The target is the ICEBs1 excisionase from Eubacteriales, possibly a single domain of it: MTGFIRAKEVCELLQCSSAMAYRIIARLNKELESKGYITISGRISKDYLCERMGIKNEQQRGTDSDDQTRHEAD

The starting binder is a nanobody of 121 residues: QVQLVESGGGLVQAGDSLRLSCAASGLTHDGYAMGWFRQAPGREREFVASIFLGSGVTYGTDSVKGRFAISRDNAKNTMYLQMNSLKPEDTAVYYCAAIDLLGPDGIKDYWGQGTQVTVSS

Predicted complex (target, then binder):
Amino acid sequence: MTGFIRAKEVCELLQCSSAMAYRIIARLNKELESKGYITISGRISKDYLCERMGIKNEQQRGTDSDDQTRHEAD
Amino acid sequence: QVQLVESGGGLVQAGDSLRLSCAASGLTHDGYAMGWFRQAPGREREFVASIFLGSGVTYGTDSVKGRFAISRDNAKNTMYLQMNSLKPEDTAVYYCAAIDLLGPDGIKDYWGQGTQVTVSS
């Protein structure tokens, strides 16, 4: 189980080319390294990518209401 | 240098529609995520909607789902937020943002000045 994704998953998320996906991962990791974090080449936290891009949708993680979006139980 | 100018805000009645525009200049590639954020008085700025310029894929927060739509002019340089069925809780300053995911000096955020949207009951 991993919150880390590779270029293929970035391509699926952003619907972008492999070349663009690799470049975005490298930029995000460079930013994390500048903040003192240790990174893994060719991988990026999915949560960090989404957060940095502003595409995180709070309701996509699910509300507890009648929303049909699934989220973790409890 | 990326510059963003919002327009289209104003005072409207509940149930009305409004379209916000964000004119962008200085975009150097299509590796930007552009979007709309809003901030009501006394509250944290919150995400509304975004579009990845490289593909046109869009995302939006559930509280506006079905009512707001983000889009981009094919001639480029202008992003829109179509806001339908406006409610008083949509009252906020709306900010256009661009996040340069491929910048040579690292990732950079650019923000517009904001445009006020006020929805009265």

The site is largely helical. Target Leu14, Met20, Ile24, Met53 and Ile55 offer a hydrophobic surface, accompanied by positively charged Arg23, Arg27 and Arg52, and the binder meets it mainly through its CDR2 and CDR3 loops. Numbering is sequential along each chain and follows no antibody scheme.

All structures and binding effects here are computed, not measured. Each round makes substitutions in the baseline, the best binder so far.

## Round 1: Position 59

We begin with tryptophan in place of Tyr59, a CDR2 residue that hydrogen-bonds to the backbone of target Leu13 and rests against Ile55. The binder is now predicted to bind the target more readily, and Trp59 joins the baseline. Its ring lies against target Leu13 and Ile55, so the broader nonpolar surface probably outweighs the lost hydrogen bond.

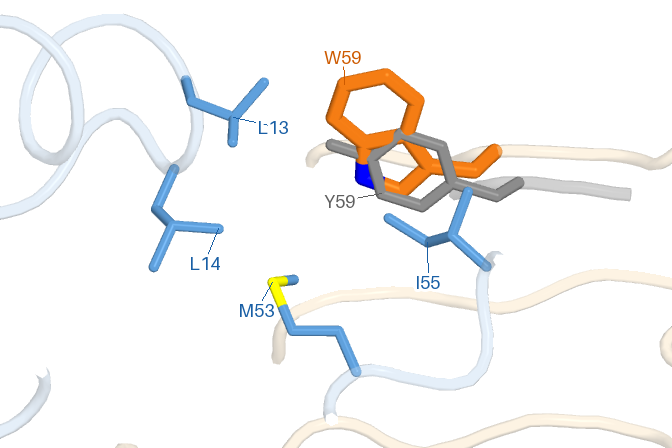
Tryptophan (orange) in place of Tyr59 (gray), with target Leu13, Leu14, Met53 and Ile55 (blue). Only one of the repeated predictions is pictured each time, with dashes for its possible hydrogen bonds; a bond that most other predictions lack is treated as absent in the text.

## Round 2: Positions 52, 103, 106 and 107

Next come leucine in place of Phe52, alanine in place of Gly103, arginine in place of Gly106 and valine in place of Ile107. Phe52 in CDR2 touches target Leu14, Met20, Ile24 and Met53. In CDR3, the Gly103 backbone bonds to target Arg27, Gly106 has no lasting contact, and Ile107 meets target Arg27, Leu28 and Glu31.

What this set produces is much weaker predicted binding. No reliable bound arrangement emerges, and the loss cannot be assigned to one substitution from this round.

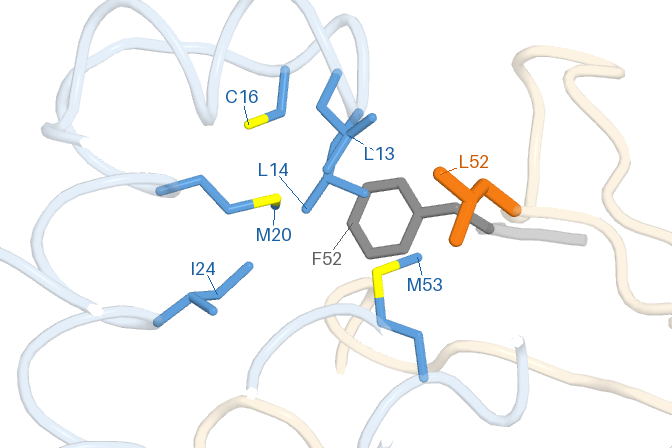
Leucine in place of Phe52, overlaid on the baseline pose, with target Leu14, Met20, Ile24 and Met53.

## Round 3: Positions 50, 59, 106 and 107

This round puts threonine in place of Ser50, tyrosine in place of Trp59, glutamate in place of Gly106 and tyrosine in place of Ile107. Ser50 only grazes target Met53 and Ile55, while the others sit as described above.

The computed result is far weaker binding, with no dependable placement on the target. Undoing the tryptophan plausibly contributes, though its share is unknown.

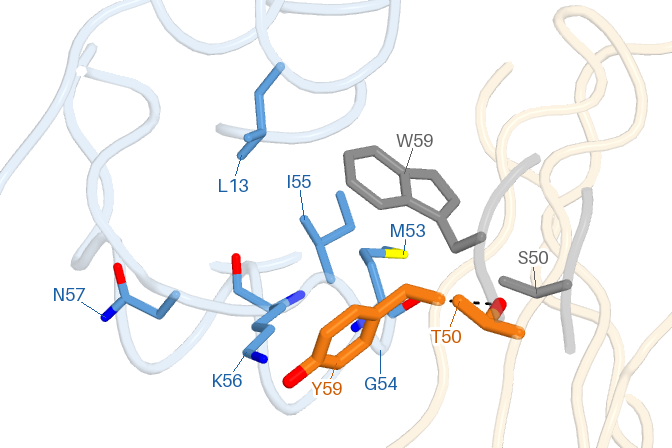
Tyrosine in place of Trp59 and threonine in place of Ser50, with target Leu13, Met53 and Ile55.

## Round 4: Position 101

Leu101 in CDR3 leans on target Ile24. With tyrosine in its place, predicted affinity falls. The tyrosine reaches target Ile24, Leu28, Arg52 and Met53 and bonds to the backbone of the last two, but binder Leu102 loses its hold on target Ile24. The bulky ring may disturb its neighbor, a reminder that added contacts need not improve a design.

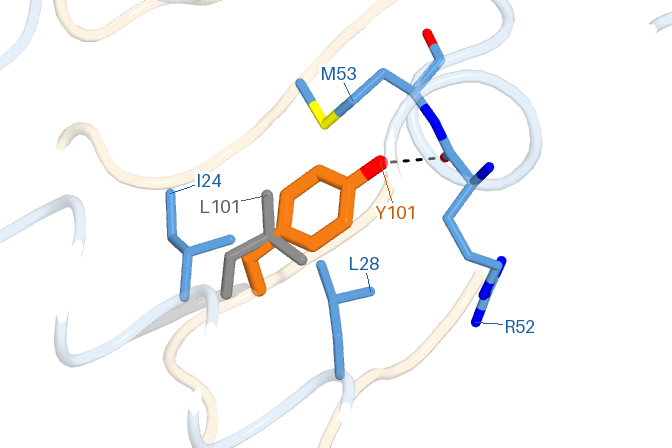
Tyrosine in place of Leu101, with target Ile24, Leu28, Arg52 and Met53.

## Round 5: Position 59

Here we have glutamate in place of Trp59, which covers target Leu13 and Ile55. Carrying it, the modelled complex appears less stable than the baseline, and its geometry is uncertain. A charged carboxylate is probably a poor partner for these hydrophobic side chains.

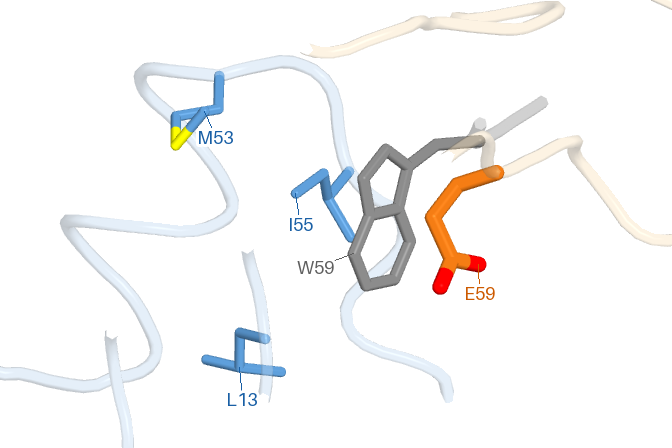
Glutamate in place of Trp59, with target Leu13, Met53 and Ile55.

## Round 6: Position 102

The substitution is glutamine in place of Leu102, which nestles among target Met20, Arg23 and Ile24. The binder is now expected to bind less readily. Its new contacts cannot be trusted, but a polar amide likely suits this mostly nonpolar patch less well than leucine does.

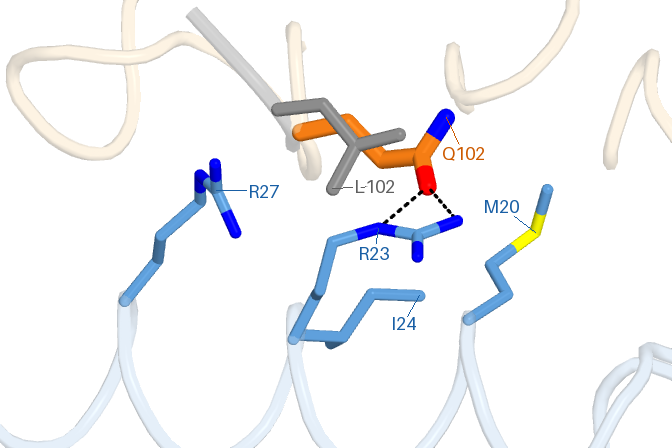
Glutamine in place of Leu102, with target Met20, Arg23, Ile24 and Arg27.

## Round 7: Position 52

Tyrosine in place of Phe52 adds a hydroxyl to the ring lying against target Leu14, Met20, Ile24 and Met53. What this produces is weaker predicted binding. The ring keeps all those partners except Met20, and binder Ile107 gains contact with target Arg52. The cost may come from bringing a polar group into hydrophobic surroundings.

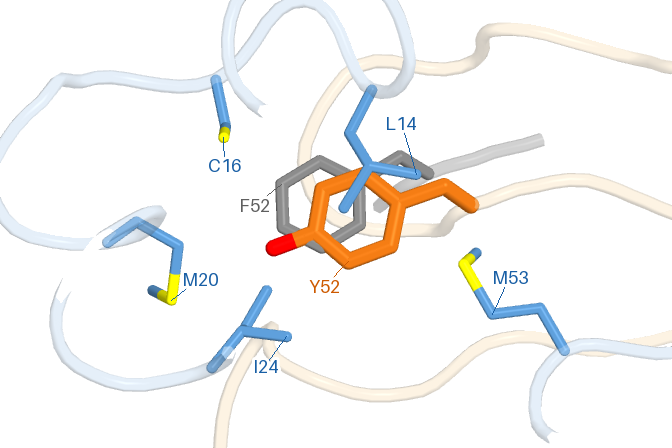
Tyrosine in place of Phe52, with target Leu14, Met20, Ile24 and Met53.

## Round 8: Positions 30, 102, 103 and 109

This variant has tyrosine in place of Asp30, glutamine in place of Leu102, glutamate in place of Gly103 and tyrosine in place of Asp109. Asp30 in CDR1 skims target Met20, Leu102 and Gly103 hold the target stretch from Met20 to Arg27, and Asp109 forms a salt bridge with target Arg52.

Computation gives far weaker binding and no settled pose. Gln102 is already unfavorable alone, and removing the salt bridge may add to the damage.

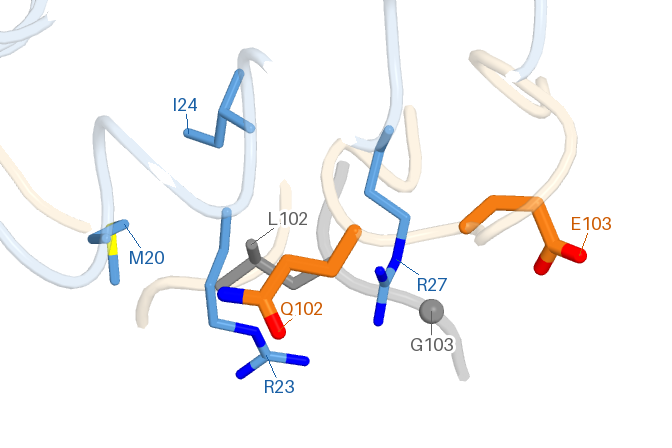
Glutamine in place of Leu102 and glutamate in place of Gly103, overlaid on the baseline pose, with target Met20, Arg23, Ile24 and Arg27.

## Round 9: Positions 30, 31, 99 and 109

Now take valine in place of Asp30, alanine in place of Gly31, tyrosine in place of Ile99 and glutamine in place of Asp109. Asp30 and Gly31 brush target Met20, and Ile99 brushes target Arg52, the partner of Asp109.

With these, predicted affinity falls sharply, and the binder cannot be placed reliably. Losing the charge at position 109 is again a possible cause, though it is not isolated.

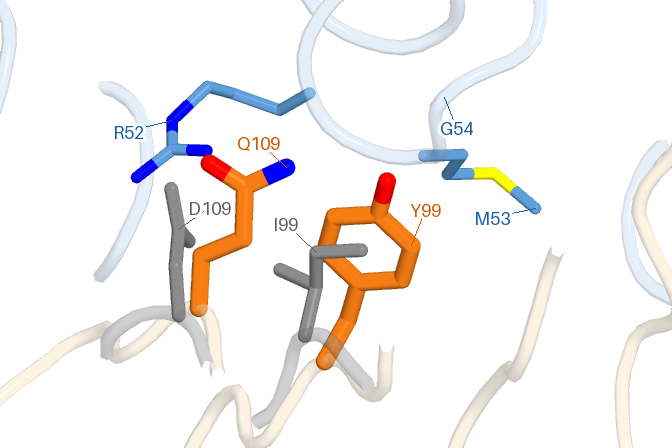
Tyrosine in place of Ile99 and glutamine in place of Asp109, overlaid on the baseline pose, with target Arg52, Met53 and Gly54.

## Round 10: Positions 31, 55, 57 and 103

This round combines valine in place of Gly31, leucine in place of both Ser55 and Val57, and tryptophan in place of Gly103. In CDR2, Ser55 bonds to the backbone of target Leu14 and touches Gln15, while Val57 rests on target Leu14. The glycines lie by target Met20 and Arg27.

The modelled complex appears far less stable than the baseline and has no clear geometry. Every replacement is larger, so crowding is a reasonable guess.

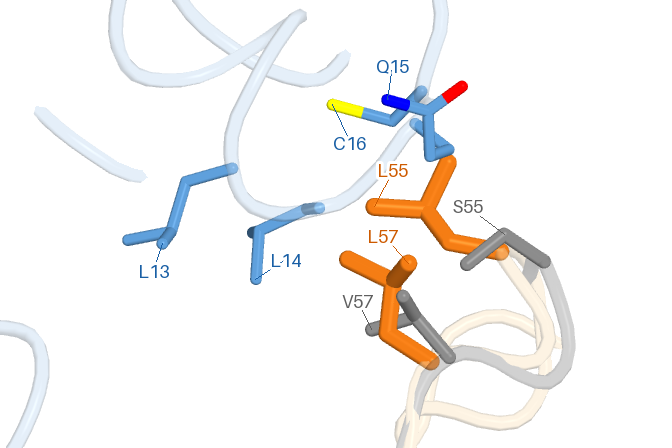
Leucine in place of Ser55 and Val57, overlaid on the baseline pose, with target Leu13, Leu14, Gln15 and Cys16.

## Round 11: Position 52

Leucine in place of Phe52 now comes alone, removing the ring from target Leu14, Met20, Ile24 and Met53. The binder is predicted to bind much less readily, with no convincing pose. This substitution could therefore account for round 2 by itself. Hydrophobicity apparently is not enough here without the ring's size and flat shape.

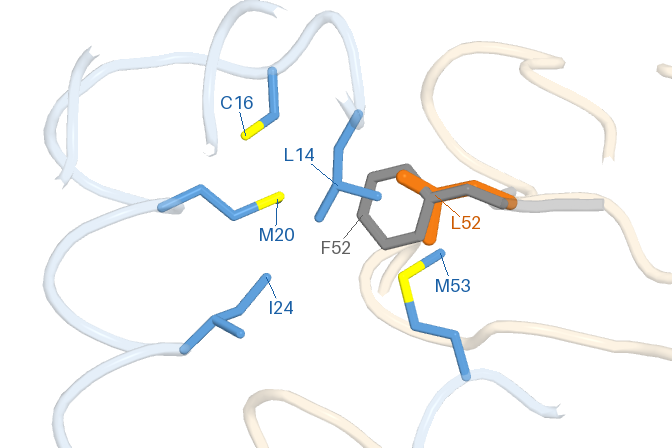
Leucine in place of Phe52, overlaid on the baseline pose, with target Leu14, Cys16, Met20, Ile24 and Met53.

## Round 12: Position 104

Valine in place of Pro104 changes a CDR3 residue that hardly reaches target Arg27. What it produces is essentially unaltered predicted binding, so the baseline stays. The valine grazes target Arg23, and binder Ile99 and Leu101 gain contact with target Arg52 and Met53, respectively. Meanwhile Phe52 leaves target Met53 and Gly103 loses its bond to target Arg27, so gains and losses may cancel.

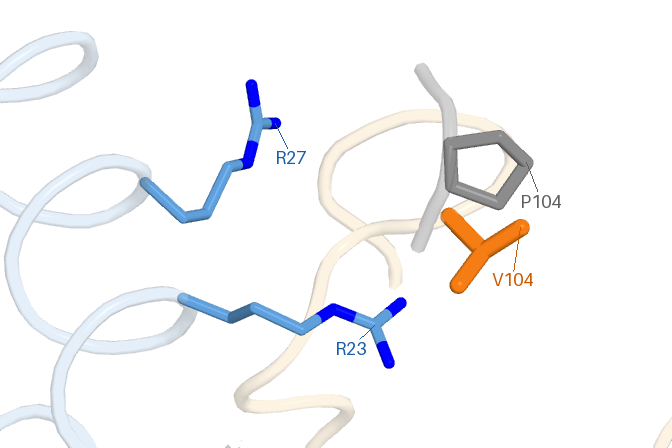
Valine in place of Pro104, with target Arg23 and Arg27.

## Round 13: Position 103

Next is serine in place of Gly103, whose backbone bonds to target Arg27. Computed binding is about the same, and serine is not kept. The pose shifts and Phe52 parts from target Met53, but the bond survives, presumably because a small side chain leaves the backbone available.

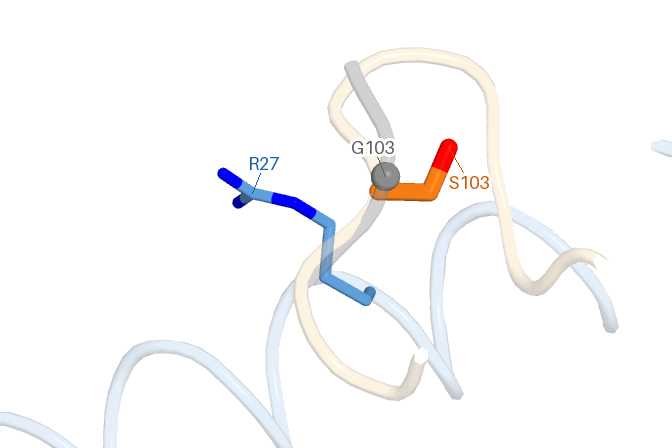
Serine in place of Gly103, with target Arg27.

## Round 14: Position 52

Asparagine in place of Phe52 alters the residue facing target Leu14, Met20, Ile24 and Met53. With it, predicted affinity falls steeply, leaving no trustworthy pose. Taken with tyrosine and leucine, this suggests that the patch prefers a side chain both aromatic and nonpolar.

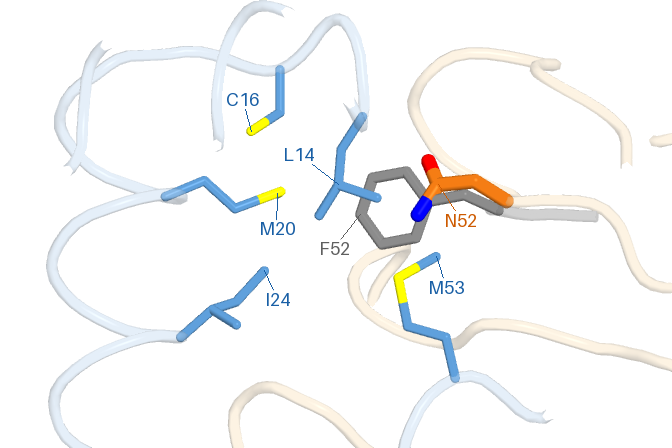
Asparagine in place of Phe52, overlaid on the baseline pose, with target Leu14, Met20, Ile24 and Met53.

## Round 15: Position 107

Here we have proline in place of Ile107, which lies against target Arg27, Leu28 and Glu31. Carrying it, the modelled complex appears more stable than the baseline, and Pro107 is carried forward.

Proline keeps those partners, and also touches target Arg52 and hydrogen-bonds to it through its own backbone. The pose shifts: Leu101 reaches target Met53, and target Lys30 gains a hydrogen bond with the Pro104 backbone and a salt bridge with binder Asp105. Phe52 gives up target Met20 and Met53. Proline restricts backbone motion, so it may hold CDR3 in a shape that suits the target's helical face.

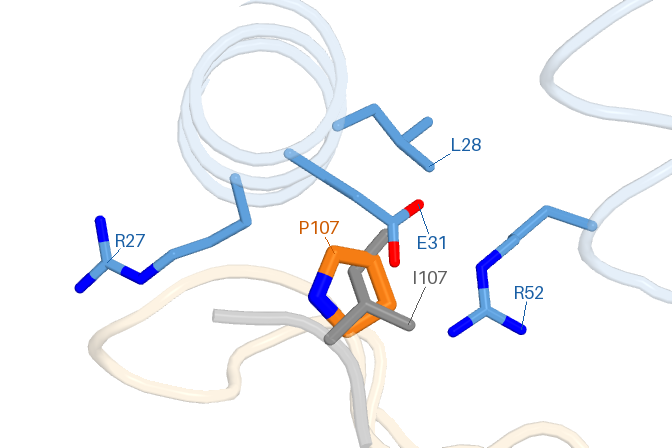
Proline in place of Ile107, with the earlier binder overlaid on the new pose beside target Arg27, Leu28, Glu31 and Arg52.

## Round 16: Positions 99, 102, 103 and 104

CDR3 now takes threonine in place of Ile99, isoleucine in place of Leu102, alanine in place of Gly103 and glutamate in place of Pro104. Ile99 skims target Arg52, and Leu102 sits on target Met20, Arg23 and Ile24. The backbones of Leu102 and Gly103 bond to target Arg27, and that of Pro104 to target Lys30.

The binder is predicted to bind more readily, and all four enter the baseline. Thr99 adds a hydrogen bond to the backbone of target Arg52, while the other three preserve their predecessors' contacts. The pose shifts, and Pro107 stops packing against that arginine but still bonds to it. The threonine's bond may help, as may a negative charge near target Lys30, but neither is tested alone.

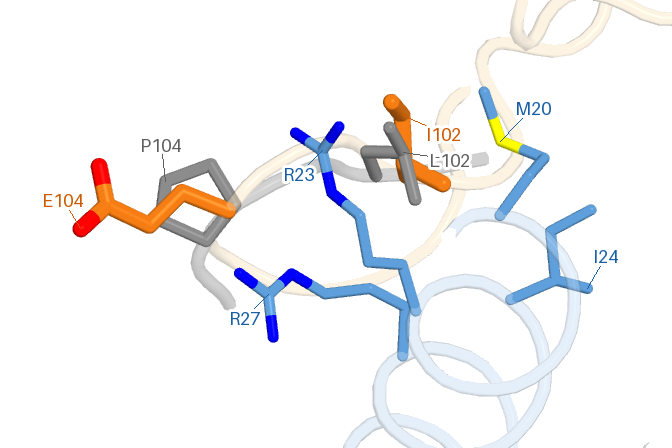
Isoleucine in place of Leu102 and glutamate in place of Pro104, with target Met20, Arg23, Ile24 and Arg27.

## Round 17: Positions 101, 102, 104 and 108

This variant has methionine in place of Leu101, leucine in place of Ile102, glutamine in place of Glu104 and tryptophan in place of Lys108. Leu101 touches target Ile24 and Met53, Ile102 and Glu104 sit as just described, and Lys108 scarcely meets target Arg52.

What the set produces is much weaker predicted binding. Trp108 lies along target Arg52, Met53 and Gly54 and bonds to the target backbone, and binder Thr99, Asp100, Met101 and Asp105 make new contacts with target Arg52. Leu102 keeps its position's contacts. In the shifted pose, however, Ala103 and Pro107 let go of target Arg27, and target Lys30 loses its salt bridge and hydrogen bond, merely touching Gln104. The loop seems drawn toward Arg52 at the expense of more valuable anchors.

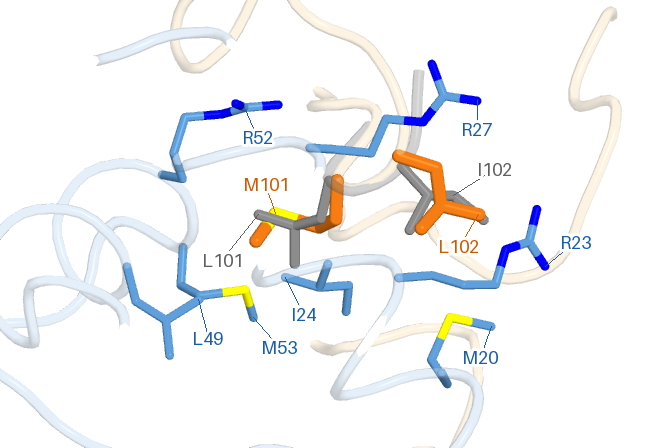
Leucine in place of Ile102 and methionine in place of Leu101, with target Met20, Ile24, Arg27, Arg52 and Met53.

## Round 18: Position 51

Valine in place of Ile51 shortens a CDR2 residue with no consistent target contact. Computed binding is about the same, so isoleucine stays. The pose shifts, but valine has no steady partner either, which probably explains the indifference.

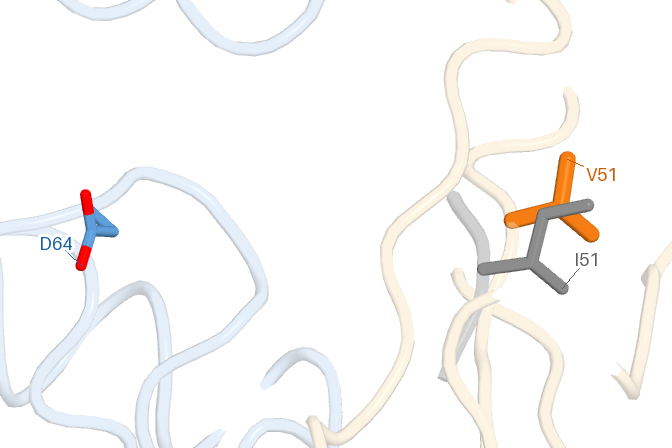
Valine in place of Ile51, with target Asp64.

## The resulting design

The best design overall comes from round 16: QVQLVESGGGLVQAGDSLRLSCAASGLTHDGYAMGWFRQAPGREREFVASIFLGSGVTWGTDSVKGRFAISRDNAKNTMYLQMNSLKPEDTAVYYCAATDLIAEDGPKDYWGQGTQVTVSS

It carries Trp59, Thr99, Ile102, Ala103, Glu104 and Pro107. Its predicted binding is far better than that of the starting nanobody, with moderate confidence in the modelled interface.

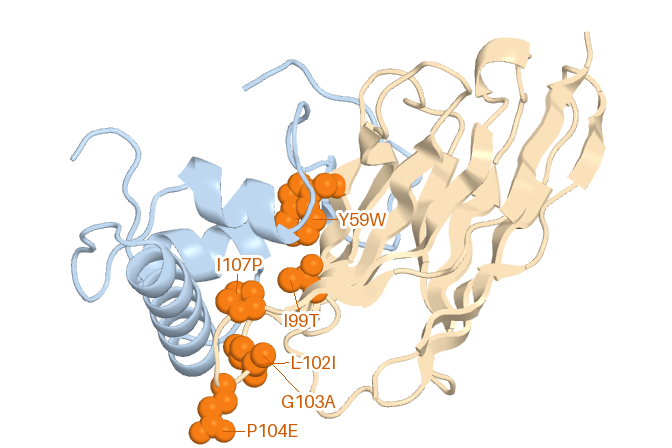
The whole final complex, with the target pale blue, the binder pale orange and side chains that differ from the start as orange spheres.

## What this target wants

In CDR2, the predictions favor aromatic rings on the hydrophobic surface: phenylalanine at 52 against target Leu14 and Ile24, and tryptophan at 59 against target Leu13, Leu14, Met53 and Ile55.

In CDR3, they favor branched aliphatic residues at 101 and 102 around target Ile24, a small residue at 103 and proline at 107, with the loop's backbone bonding to target Arg27, Lys30 and Arg52. The best design also pairs Asp105 with target Lys30, and Thr99 and Asp109 with target Arg52, though none of these is examined alone. Binder positions 51 and 104 appear more tolerant.

The predictions disfavor losing the ring at 52, adding polarity at 52 or 102, glutamate at 59 and tyrosine at 101. They also caution against bulky residues that gain contacts near target Arg52 while the loop loosens its hold on the stretch from Ile24 to Lys30.